The starting design is an 87-residue helical minibinder, modelled against a (2Fe-2S) ferredoxin domain-containing protein from the Terrabacteria group. All structures and effects described here come from computation, not from experiment.

Target sequence: MKSLAELKKIREEAANKINLRTAKDGYRVVVGMATCGITAGARPVLAAFVDQVAAKHLDNVTVTQVGCLGECALEPVVEVFDANGNRTTYAEVHVEDVEHIIEQHIIGGKVITEKTLEAIKAAK

Starting binder sequence: SHELIFELLFLLIMYANNVPELSRDIKEEIRELFRIVDEDDEEDREEILDFISEIIRKVDKEKIDDDDKRIIKELLEIIAELIREEN

The binder's first helix runs through the middle of the interface. Its Leu4, Leu8, Leu11 and Tyr15 lie along the target's N-terminal helix, while its Phe10 and Met14 reach the target strand around Val63. The binder's second helix meets another target helix, around Ala47 and Asp51. Its fourth helix covers target Leu7 and Ile10 and forms salt bridges with target Glu13, Lys17 and Arg21. Each variant is made from, and compared with, the running best, which is initially this design.

## Tyr15 to Ser and Phe34 to Val

For binding to the target, changing Tyr15 to Ser together with Phe34 to Val is predicted to be harmful. Tyr15, in the first helix, rests against target Ala14, Lys17 and Ile18, and Phe34, in the second, covers target Ala47. The variant cannot be placed reliably on the target, so its contacts are unknown. Replacing aromatic rings with small side chains plausibly removes useful packing, but neither substitution can be blamed individually. The starting design stays.

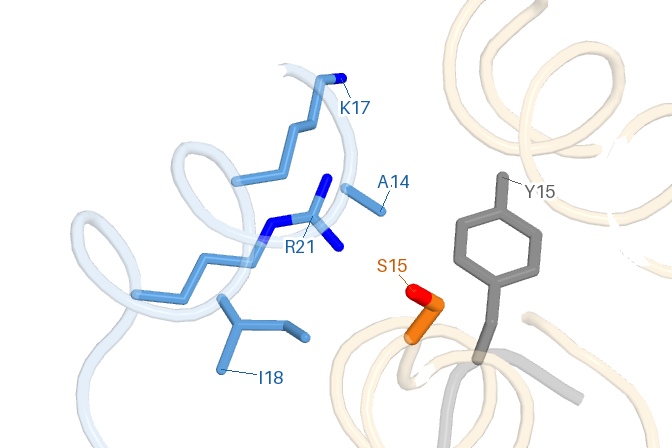
Tyr15 to Ser near target Ala14, Lys17, Ile18 and Arg21, with the old side chain gray, the new one orange and target residues blue. The close-ups each come from a single predicted structure, whose polar contacts are dashed; a bond that most other predictions lack is treated as absent in the text.

## Asn17 to Val

Asn17 to Val may leave the binder about as potent at binding the target as the running best, according to the prediction. Neither side chain keeps up a contact with the target from this first-helix position, which probably explains the indifference. Binder Met14 loses its contact with target Thr64 at no evident cost. The substitution is not kept.

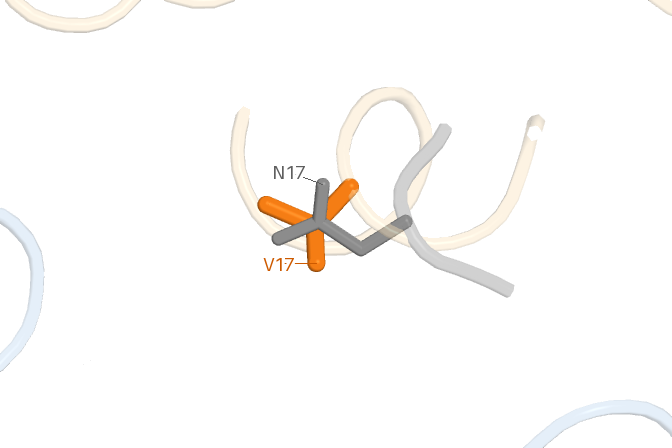
Asn17 to Val, with no target residue close enough to be drawn.

## Glu85 to Ile

Predicted binding strength for the Glu85 to Ile variant seems level with the running best. Glu85, near the end of the fourth helix, only grazes target Met1, and isoleucine makes no lasting contact. A hydrophobic side chain presumably gains little where it has nothing to bury against. Glu85 stays.

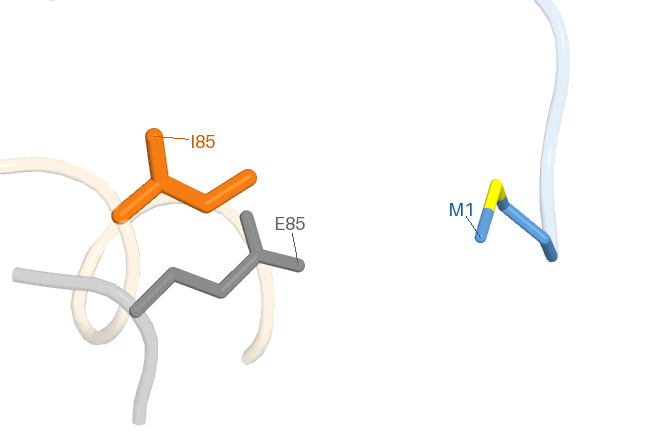
Glu85 to Ile beside target Met1.

## Leu4 to Met and Ile71 to Trp

The short version for Leu4 to Met with Ile71 to Trp: predicted binding is likely worse. In the running best, first-helix Leu4 touches target Leu7, and fourth-helix Ile71 nestles among target Ile10, Glu13 and Lys17. The variant yields no trustworthy bound arrangement. Tryptophan may be too bulky for the space between the helices, or flexible methionine may fit less well than leucine; the pair does not tell these apart. Both are discarded.

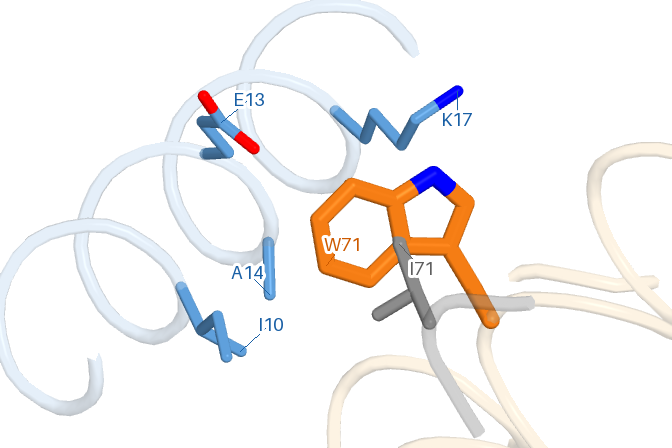
Ile71 to Trp among target Ile10, Glu13, Ala14 and Lys17.

## Phe10 to Val

Phe10 to Val yields a binder that is predicted to grip the target far more firmly than the running best. From the middle of the first helix, phenylalanine spans target Leu46, Val50, Val63, Thr64 and Gln65, whereas valine touches only Val50.

The rest of that helix adjusts. Binder Glu3 gains a salt bridge with target Arg43, Ile13 reaches target Ala54, and Met14 trades target Thr64 for Val50, while Asn18 gives up a backbone hydrogen bond to target Arg21. A reasonable inference is that the ring props the helix away from the target and the smaller side chain lets it settle. A residue with many neighbours is not necessarily one that fits. This variant becomes the running best.

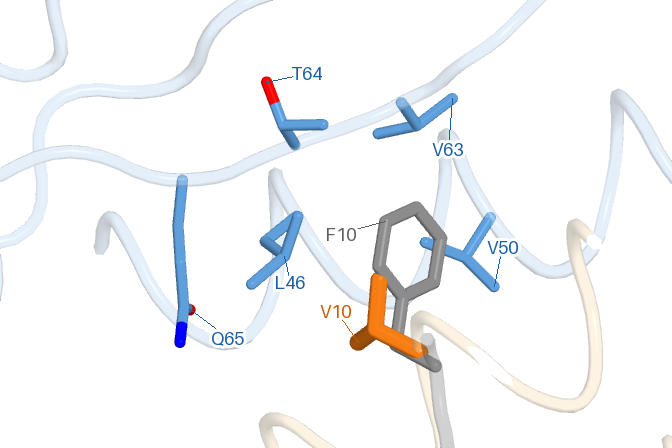
Phe10 to Val against target Leu46, Val50, Val63, Thr64 and Gln65.

## Asn18 to Lys and Arg35 to Phe

Asn18 to Lys plus Arg35 to Phe versus the running best: a large predicted binding advantage to the running best. Asn18, at the end of the first helix, only skims the target around Arg21 and Asp59, and second-helix Arg35 only skims target Asp51. Lysine lies against Arg21 and forms backbone hydrogen bonds with it and Asp59, while phenylalanine covers target Ala47 and Asp51.

Despite these and other new contacts, the Glu3, Ile13 and Met14 interactions that arrived with Val10 disappear, suggesting that the helix is unseated. Lysine also brings positive charge beside an arginine, and phenylalanine puts a nonpolar ring over an acid. Either could be costly, and neither is kept.

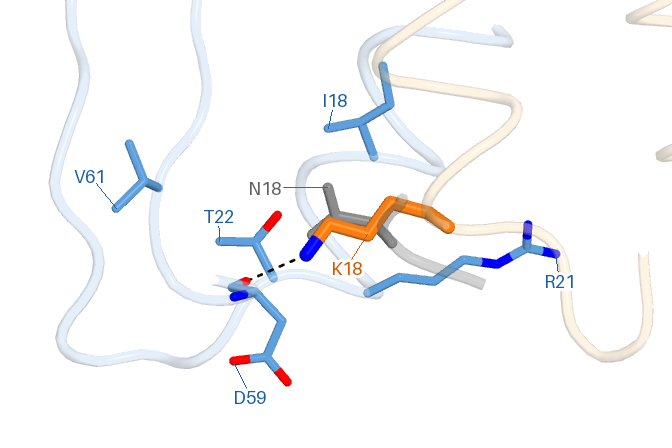
Asn18 to Lys near target Ile18, Arg21, Thr22, Asp59 and Val61.

## Asn18 to Ser

For binding to the target, Asn18 to Ser is predicted to be beneficial. Where asparagine makes only glancing contacts, serine forms a hydrogen bond with target Arg21. A short, uncharged hydroxyl seems to suit this spot, offering the arginine a partner without the length or charge of the lysine tried earlier. The gain comes even though binder Ile13 loses target Ala54 and Phe34 loses target Val50. Ser18 joins Val10 in the running best.

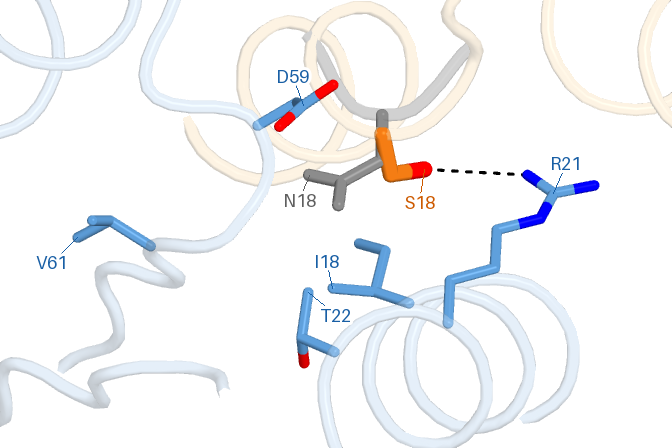
Asn18 to Ser near target Ile18, Arg21, Thr22, Asp59 and Val61.

## His2 to Tyr

The prediction is that His2 to Tyr may render the binder much less potent at binding the target than the running best. At the start of the first helix, both side chains merely brush target Arg43. The losses appear farther along: binder Met14 leaves target Val50, and Asn17 loses a hydrogen bond it has by now formed with the backbone of target Leu58. The helix may shift, but the local contacts do not explain why. His2 stays.

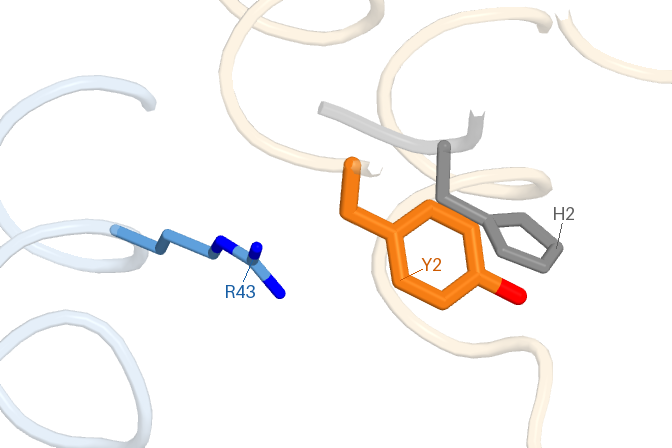
His2 to Tyr beside target Arg43.

## Arg24 to Tyr

Predicted binding strength for the Arg24 to Tyr variant seems far lower than for the running best. Both residues lean on target His57 from the second helix. Elsewhere, binder Phe6 loses target Leu46, Asn17 loses its bond to target Leu58, and Arg31 leaves target Ala55, while Val10 and Glu81 gain contacts with target Leu46 and Met1, respectively. Perhaps a rigid ring adapts to this target loop less readily than flexible arginine, although the contacts do not settle the cause. Arg24 is retained.

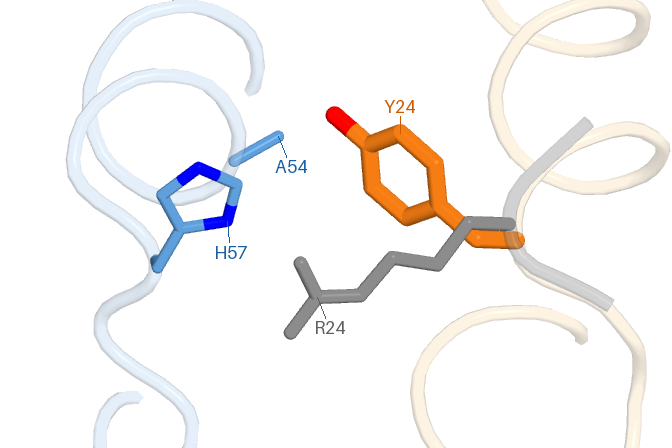
Arg24 to Tyr near target Ala54 and His57.

## Asn17 to Leu

The short version for Asn17 to Leu: likely no change in predicted binding. Leucine cannot make asparagine's hydrogen bond to the backbone of target Leu58, but it lies against target Val53, His57, Leu58 and Asp59. The binder's second helix also gains contacts with target Val50 and Asp51. New packing may offset the lost bond or, given the earlier result with valine, this position may simply matter little. Asn17 stays.

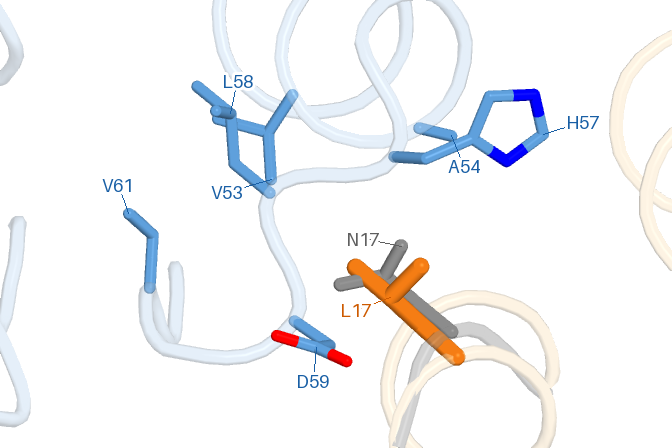
Asn17 to Leu near target Val53, Ala54, His57, Leu58, Asp59 and Val61.

## Phe6 to Ile

Phe6 to Ile yields a binder that is expected to grip the target much less firmly than the running best. The first-helix ring lies against target Arg43 and Leu46, whereas isoleucine holds no stable contact. Binder Asn17, Arg24 and Arg31 also lose their contacts around target Ala55 to Leu58, and small gains at Ser18 and Glu81 do not compensate.

A flat aromatic face suits both an arginine side chain and a leucine, and isoleucine probably lacks the reach. Position 10 is just one helical turn away, yet the two sites respond oppositely to losing a ring. Phe6 is retained.

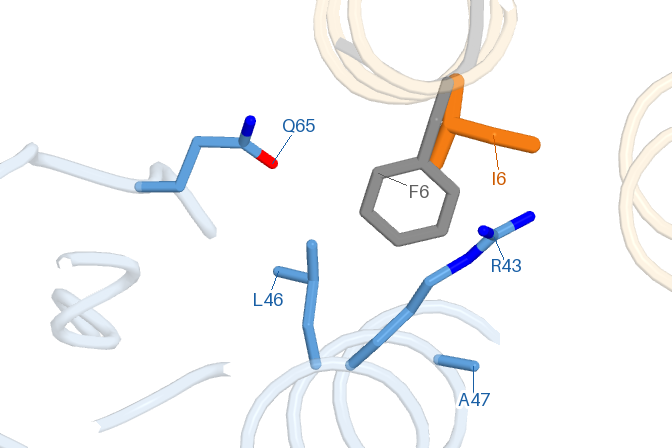
Phe6 to Ile near target Arg43, Leu46, Ala47 and Gln65.

## Asp68 to Asn

Asp68 to Asn versus the running best: a tie in predicted binding. In the fourth helix, the salt bridge to target Arg21 becomes a hydrogen bond, and binder Tyr15 gains a hydrogen bond and packing with the same arginine. Neutral polar partners apparently serve Arg21 about as well as the charge does. The substitution is not carried forward.

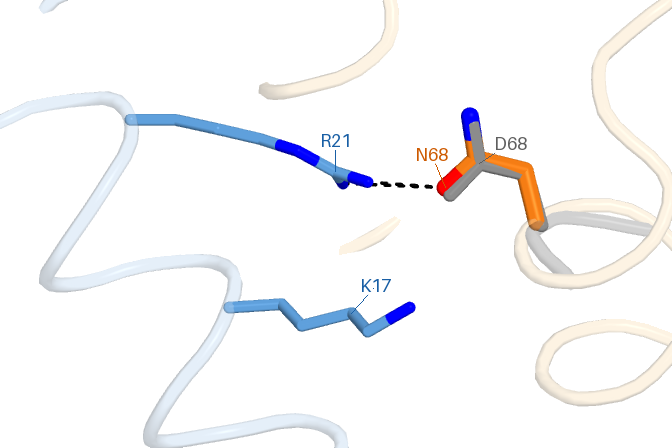
Asp68 to Asn near target Lys17 and Arg21.

## Asp67 to Ser

For binding to the target, Asp67 to Ser is predicted to be inconsequential. This fourth-helix position exchanges a salt bridge with target Lys17 for a hydrogen bond, while binder Arg31 and Glu81 pick up contacts with target Asp51 and Met1, respectively. Surface salt bridges compete with water and often add little, which may be the case here. Asp67 stays.

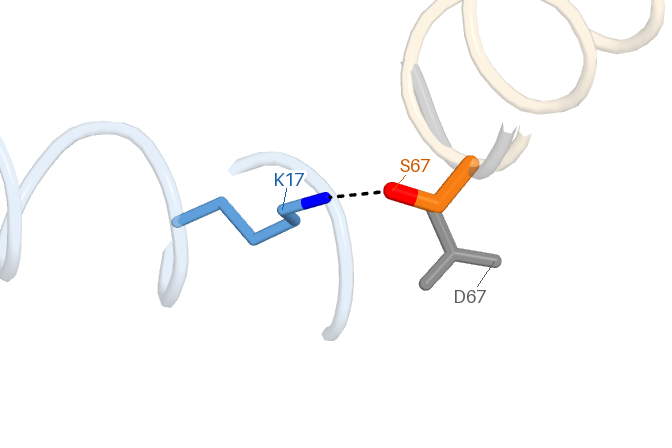
Asp67 to Ser beside target Lys17.

## Glu81 to Lys

Glu81 to Lys may leave the binder as potent as the running best in predicted binding. Late in the fourth helix, glutamate grazes target Met1 and Lys2, and lysine grazes only Met1. Tolerance of a full charge reversal suggests that this edge contributes little electrostatically. The running best is unchanged.

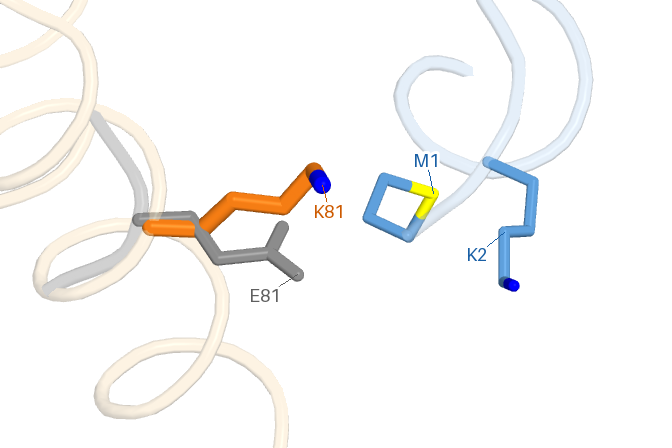
Glu81 to Lys near target Met1 and Lys2.

## Ile13 to Leu and Val19 to Thr

Predicted binding strength for the variant with Ile13 to Leu and Val19 to Thr seems higher than for the running best. In the first helix, Ile13 touches target Val50, and leucine extends to target Ala54 as well. In the following loop, valine and threonine alike only brush target Arg21. Binder Phe34 regains target Val50, Arg35 settles against target Asp51, and Asp65 replaces Asp67 in the salt bridge with target Lys17.

Leucine branches farther from the backbone and may cover this nonpolar patch better, while threonine may suit an exposed loop. Neither is tested alone, so the credit belongs to the pair. Both enter the running best.

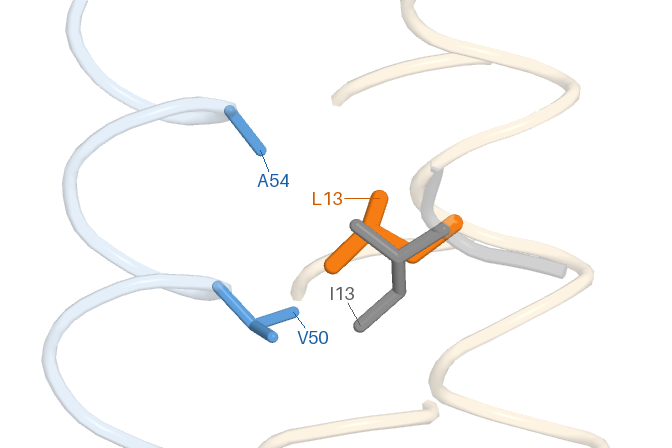
Ile13 to Leu against target Val50 and Ala54.

## Glu85 to Gln

The short version for Glu85 to Gln: predicted binding is likely unchanged. Glutamine sits more closely against target Met1 than glutamate does, and binder Tyr15 gains a hydrogen bond with target Lys17. As with isoleucine, this end of the fourth helix seems too peripheral to matter much. Glu85 stays.

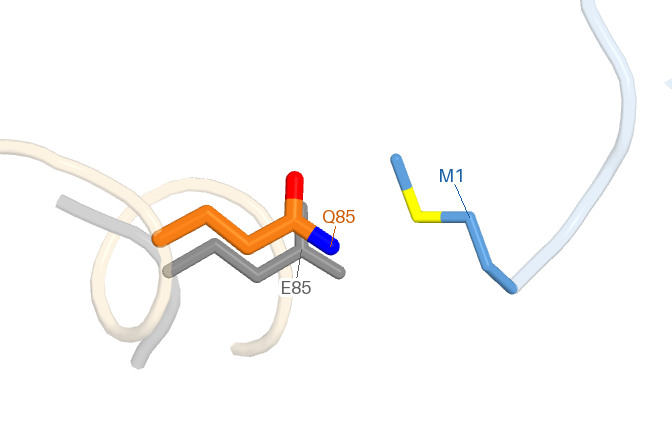
Glu85 to Gln beside target Met1.

## The resulting design

The best design overall carries Phe10 to Val, Ile13 to Leu, Asn18 to Ser and Val19 to Thr. It has a confidently modelled interface and is predicted to bind far better than the starting design.

Final binder sequence: SHELIFELLVLLLMYANSTPELSRDIKEEIRELFRIVDEDDEEDREEILDFISEIIRKVDKEKIDDDDKRIIKELLEIIAELIREEN

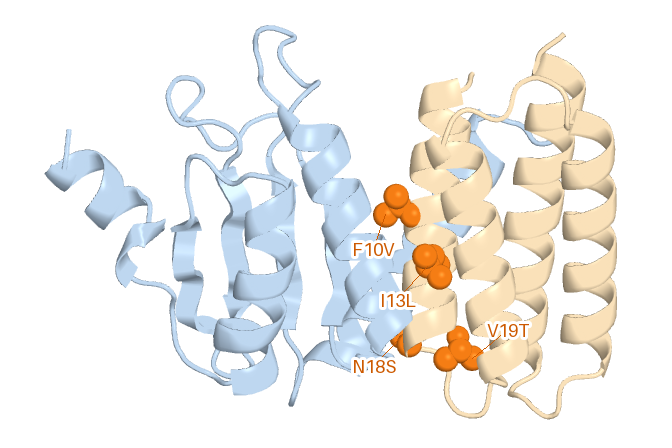
The whole final complex, with the target pale blue, the binder pale orange and side chains that differ from the start as orange spheres.

## What this target wants

The predictions favor a closely seated first helix with side chains sized to each site. That means aromatic Phe6 against target Arg43 and Leu46, compact Val10 against target Val50, and small, polar Ser18 beside target Arg21. Leu13 over target Val50 and Ala54 is favored in combination with Thr19. Binder Leu8, Leu11 and Met14 supply further nonpolar contact in the model, though they are never varied.

On the flanks, the predictions support keeping binder Tyr15 and Phe34, Leu4 and Ile71, and Arg35 opposite target Asp51, with the caution that the evidence comes from paired substitutions. Binder positions 67 and 68 each accept a neutral hydrogen-bonding residue facing target Lys17 and Arg21, respectively, and positions 17, 81 and 85 tolerate the substitutions tried without gain.

The predictions argue against phenylalanine at binder position 10, isoleucine at 6, and tyrosine at 2 or 24. Above all, they favor judging a side chain by how the whole interface sits around it, since extra local contacts can accompany weaker predicted binding.